# Side-chain changes in a minibinder against an SMI1/KNR4 family protein

The target was an SMI1/KNR4 family protein from Chryseobacterium sp. KBW03, and the binder had 76 residues.

Target sequence: MGVQPDMIKAKEKELSIQLTDELSIFFQNISKLILEGVEINFTELADETIQKKQYLTLGEFWLYGDGDQLLYNLENHHIYIFAHENQPPKAIKVANSFTDFIEKKLVTYLKEYE

Starting design: MKLKEIPLLSEEEAEKLIKELEERGAIVVPVSKKDGIRYVIAFVDTVIYLIAVRSDDDSGYYAIEAKDGELIIRRR

The two are predicted to dock like this:
């Protein structure tokens, strides 16, 4: 059992954002997802502005490096990683949607390392 | 994405369901067993299937916790 709709509305109000249906449906089913190398957690959602663009931090990503933030761009709905070890640090697109990120990037990684 | 939990299946029932999911394009990931139950996760058509299978096979590299809306898969 995931996040109740009232809790989703409260988070949207807290952050002054509106979740896409894609993310809202996901969190109503799964409040916390940890797959080896990735954490996505409703309670840790935060808004971030990086280089004048607004993102939602979904959690952590370390499949390609340590301690990178997993980002969701609220305008184009793409998935980014904030590569903090780059010089300069920057957001790097890794998927065209949250569903593609889960279904193609993460699951492929798990199969490669099982 | 929606989570669909499939109640405990026999190995035979699971094999049939997994084959059907793979024919739909699912990517299927086996997860190690816990207390005589192994888990299979399949991702297809915006659904995450969490399938419990009655099994005495405990050879997987991953452990799973799935409760209270949390899904945690970690290397053992």
């Amino acid at each position: 059992m995931g996040v109740q709709p009232d809790m989703i509305k409260a988070k949207e109000k807290e952050l002054s954002i509106q979740l896409t249906d894609e993310l809202s449906i996901f969190f109503q089913n799964i409040s916390k997802l940890i797959l080896e190398g990735v954490e996505i957690n409703f309670t840790e959602l935060a808004d971030e502005t990086i280089q004048k663009k607004q993102y939602l931090t979904l959690g952590e990503f370390w499949l390609y490096g340590d301690g990178d933030q997993l980002l969701y761009n609220l305008e184009n709905h793409h998935i980014y990683i904030f590569a903090h070890e780059n010089q300069p640090p920057k957001a790097i697109k890794v998927a065209n949607s949250f569903t593609d990120f889960i279904e193609k990037k993460l699951v492929t990684y798990l199969k490669e390392y099982e | 994405m929606k989570l669909k939990e499939i109640p405990l299946l026999s190995e035979e029932e699971a094999e049939k369901l997994i084959k059907e999911l793979e024919e739909r394009g699912a990517i299927v990931v086996p997860v190690s067993k816990k207390d005589g139950i192994r888990y299979v996760i399949a991702f297809v058509d915006t659904v995450i299937y969490l399938i419990a299978v009655r099994s005495d096979d405990d050879s997987g590299y991953y452990a799973i916790e799935a409760k209270d809306g949390e899904l945690i898969i970690r290397r053992r």

The site combined an exposed target strand, K32 to L35, with a helical surface bearing I102, E103, V107 and L110. The binder's last strand paired with the target strand, while binder I27, F43 and Y62 lay against the helical surface. All structures were computed, so every effect on binding is a prediction rather than a measurement.

Each variant was compared with the reference, the best design up to that point. Residues belong to the binder unless assigned to the target.

## T46S, L71V and R75F

With these changes, the target was predicted to be held more weakly, and the reference stayed. Previously, the T46 backbone had bonded to target E103, L71 had packed on target L33, and R75 had bonded to target E36 and Y113. The variant had no reliable bound structure, leaving the cause unresolved.

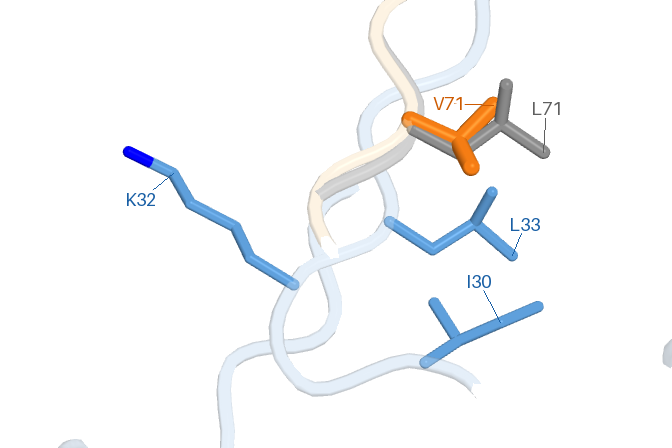
L71V beside target I30, K32 and L33, with the old side chain gray, the new one orange and target residues blue. Throughout, dashed lines are the polar contacts of just the one model drawn; the text goes by what most predictions agree on, which may be fewer bonds.

## R75K

Against the reference, R75K was equivalent in predicted binding and was not kept. Lysine retained the charge but only grazed target E36, losing arginine's hydrogen bonds to it and to the target Y113 backbone. Those bonds may have been dispensable, or offset by new packing of V29 on target K111.

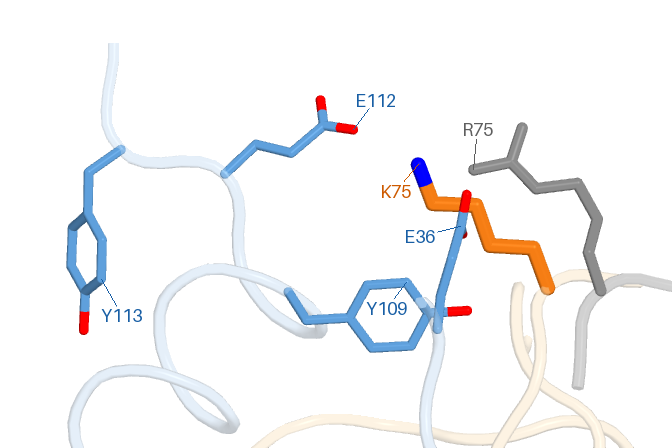
R75K with target E36, Y109, E112 and Y113.

## T46G, Y61R and I73V

The computed verdict was improved binding, and this variant became the reference. G46 kept the loop's backbone bond to target E103, R61 replaced tyrosine against target E114, and V73 preserved both strand pairing and packing on target L35. Arginine plausibly suited the acidic E114, but the contacts were unchanged and singled out no one change.

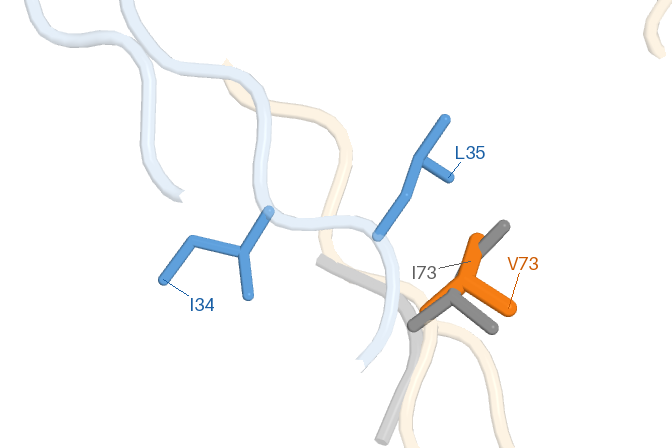
I73V beside target I34 and L35.

## D45S

With D45S, the target was expected to be held about equally tightly, so aspartate remained. Both loop residues made only marginal contact with target E103. Removing a negative charge near that glutamate evidently offered little by itself.

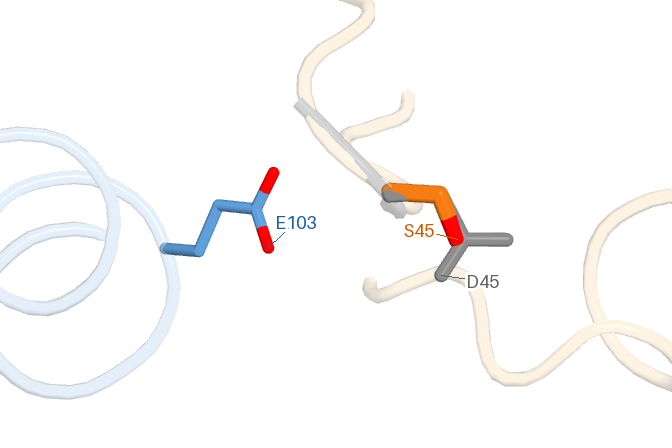
D45S near target E103.

## V29A

Relative to the reference, V29A was far weaker in predicted binding and was discarded. Valine, in the second strand, had skimmed target V107 and K111. Alanine contacted target L110 and P30 reached target E114, but F43 left target L35, Y62 lost its bond to target L110, and V73 no longer paired with target E36. The smaller side chain may have let the binder settle differently, disturbing contacts across the site.

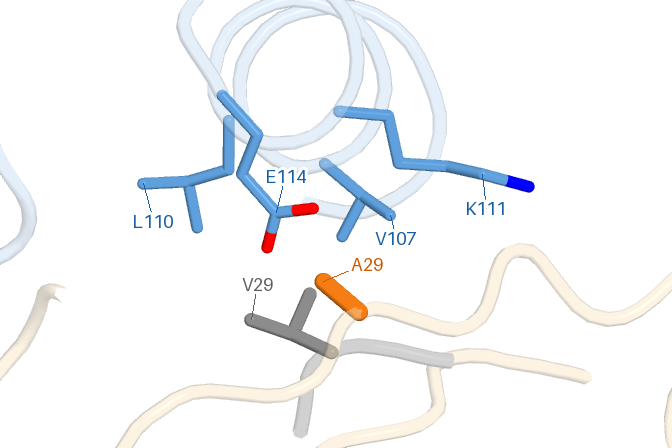
V29A with target V107, L110, K111 and E114.

## I48L and G69E

The prediction for this pair was greatly reduced binding, and neither was retained. I48 had lain at the fringe of target I30, while the G69 backbone had bonded to target M1 and S31 just before the paired strand. Glutamate may have crowded that turn or resisted a conformation easy for glycine, although no dependable complex emerged to show this.

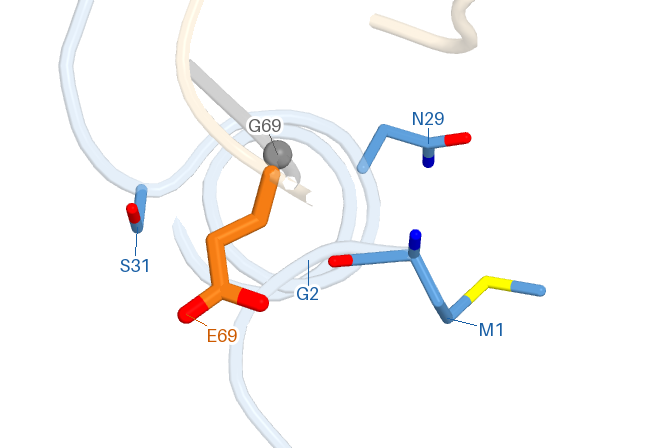
G69E with target M1, G2, N29 and S31.

## D45E, Y62H and V73Q

Had these been adopted, the predicted hold on the target would have been far weaker. D45 had been peripheral, but Y62 had packed on target L110 and bonded to its backbone, and V73 had packed on target L35. The variant could not be placed with confidence. Shorter histidine and polar glutamine may both have been poor partners for these leucines.

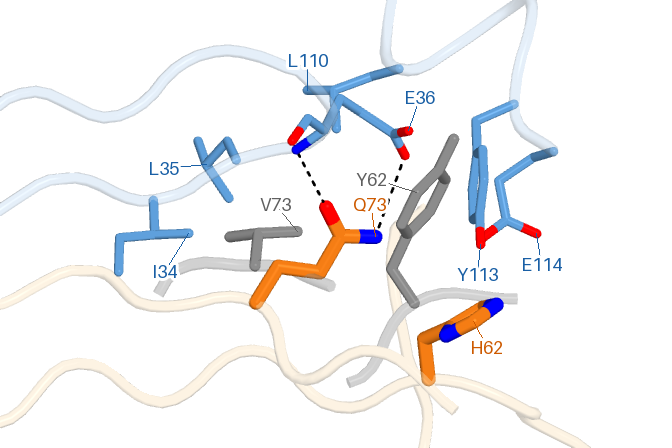
V73Q and Y62H with target I34, L35, E36, L110, Y113 and E114.

## V29L

V29L against the reference gave stronger predicted binding and was carried forward. Where valine had just brushed target V107 and K111, leucine packed on target L110, and R75 gained packing on target Y113. Since alanine had also reached L110, the benefit probably came from filling the space with a larger nonpolar side chain.

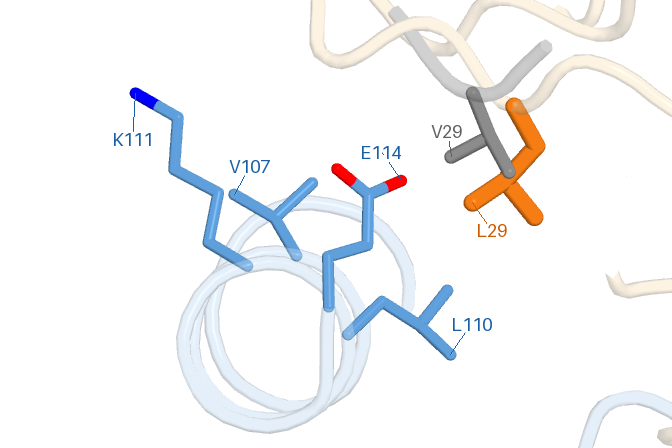
V29L with target V107, L110, K111 and E114.

## K2V and G46Y

The modelled verdict was reduced binding, leaving the reference unchanged. In the first strand, lysine had packed on target I25 and N29, whereas the shorter valine reached only N29. Y46 kept the backbone bond to target E103 and added packing on target T99, but Y62 lost its packing on target L110. The losses apparently outweighed the gain, though either change could have been responsible.

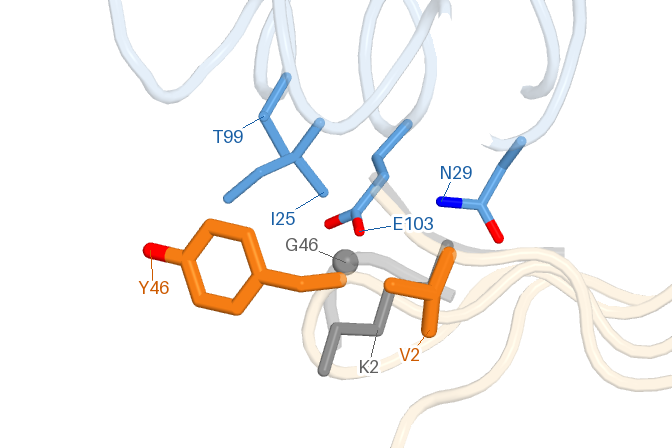
G46Y and K2V with target I25, N29, T99 and E103.

## D68G

With D68G, the target was predicted to be bound more weakly, and aspartate was kept. Either residue made only glancing contact with target M1 and S31, so the contacts did not explain the result. A second glycine beside G69 may have made the loop too flexible.

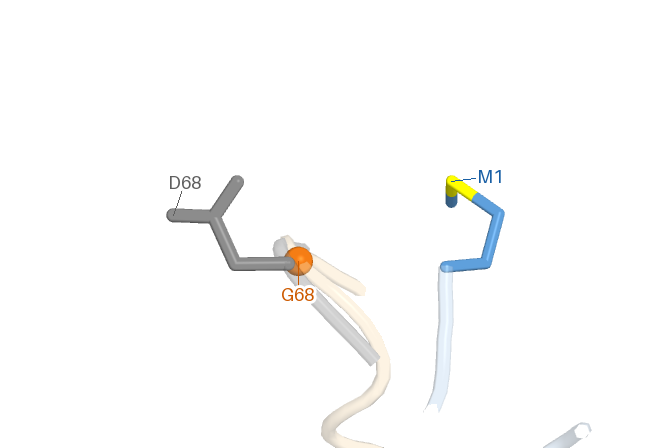
D68G near target M1.

## I48L, E70Y and I72F

Compared with the reference, this variant was computed to bind far more weakly and was dropped. E70 and I72, in the paired strand, had packed on target K32 and I34, while I48 had hardly met target I30. No trustworthy arrangement was obtained. The aromatic rings may have crowded the strand, and E70Y removed a charge complementary to target K32. However, I48L was shared with an earlier weakened variant and could have contributed to both.

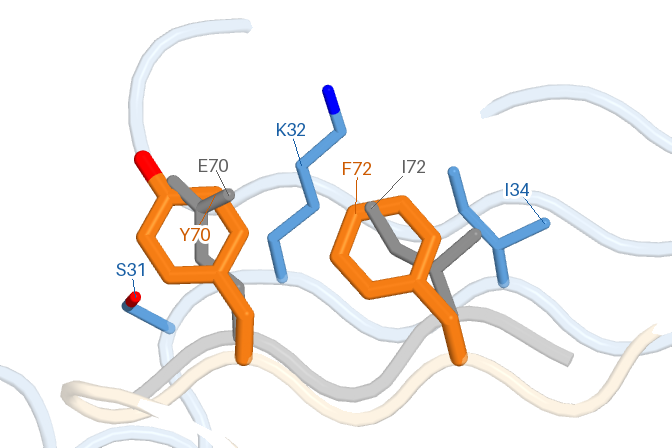
E70Y and I72F with target S31, K32 and I34.

## K2R, P30N and G60A

The predicted verdict was improved binding, and all three entered the reference. R2 preserved lysine's packing on target I25 and N29, and position 60 made no lasting target contact before or after. Proline had scarcely reached target E114, whereas N30 bonded to it through the backbone, and Y62 now packed on it too. Replacing proline frees a backbone NH, a plausible but unisolated source of the gain.

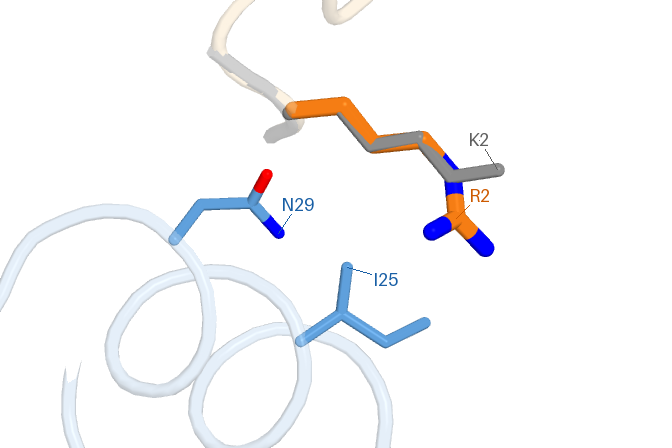
K2R beside target I25 and N29.

## I6T and V28T

With these changes, the expected hold on the target was about the same, and they were set aside. Position 6 stayed clear of the target, and T28 repeated valine's backbone bond to target K111, which needed no particular side chain. A further hydrogen bond from N30 to target E114 brought no evident advantage.

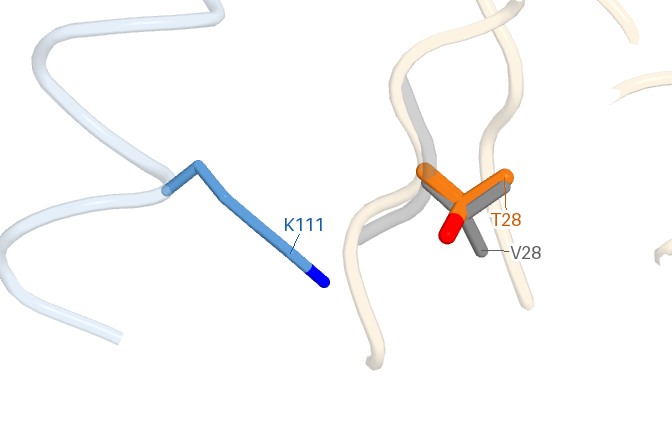
V28T beside target K111.

## I41L and D45R

Set against the reference, this pair was stronger in predicted binding and was adopted. Position 41, in the third strand, had no persistent target contact in either form. D45 by now bonded to target E103 through its backbone, as did R45. Since serine had made little difference, a positive charge near E103 may have mattered more than removing a negative one, although better internal packing by L41 was also possible.

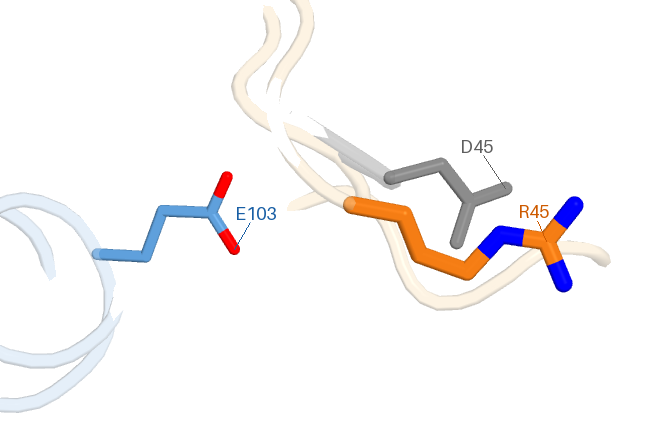
D45R beside target E103.

## K19R and A66V

The computed verdict was essentially unchanged binding, so the reference stood. Neither position 19 in the helix nor position 66 in the fifth strand engaged the target, before or after these conservative changes.

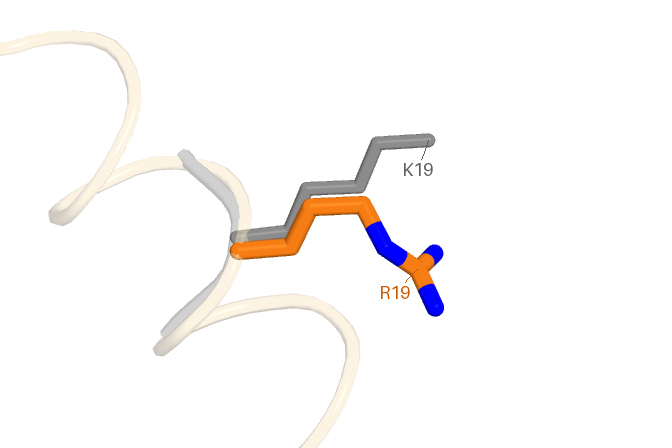
K19R, with no target residue near enough to be drawn.

## I27W, V44K and V73W

With this set, the target was predicted to be held far more weakly, and it was not kept. W27 retained packing on target V107 and K111, and K44, like valine, only grazed target E103. W73 kept its pairing and extended its packing from target L35 to E36 and L110. Meanwhile, binder M1 lost target T99, L29 lost target V107 and F43 lost target L35. The bulky tryptophans may have displaced neighbors that already fitted well.

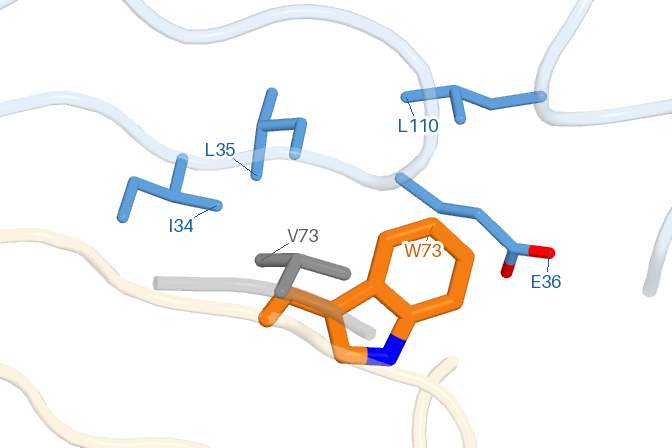
V73W with target I34, L35, E36 and L110.

## The final design and the demands of the site

The best design carried K2R, V29L, P30N, I41L, D45R, T46G, G60A, Y61R and I73V. It was predicted to bind far better than the start, with a confidently modelled interface.

Final design: MRLKEIPLLSEEEAEKLIKELEERGAIVLNVSKKDGIRYVLAFVRGVIYLIAVRSDDDSARYAIEAKDGELIVRRR

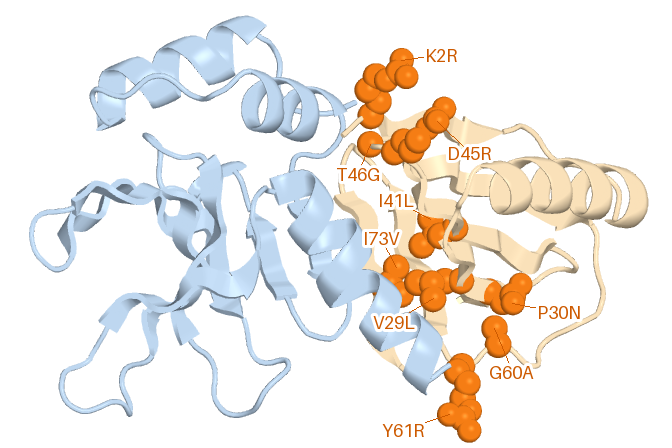
The final complex, with the target pale blue, the binder pale orange and side chains differing from the start as orange spheres.

The predictions favored an intact backbone pairing from binder G69 through L71 and V73 to target S31–E36, with moderate aliphatic side chains against target L33, I34 and L35. Binder M1, I27, L29, F43 and Y62 covered the nonpolar surface of target I102, V107 and L110, and leucine at 29 was the best-isolated gain. With less certainty, the predictions favored a long side chain at binder position 2, a non-proline residue at 30, and arginines at 45 and 61 near target E103 and E114.

They disfavored shrinking binder position 29 or putting glycine at 68. Combinations that replaced G69 or Y62, or placed aromatic or polar residues along the paired strand, also fared poorly, even where a larger side chain touched more of the target.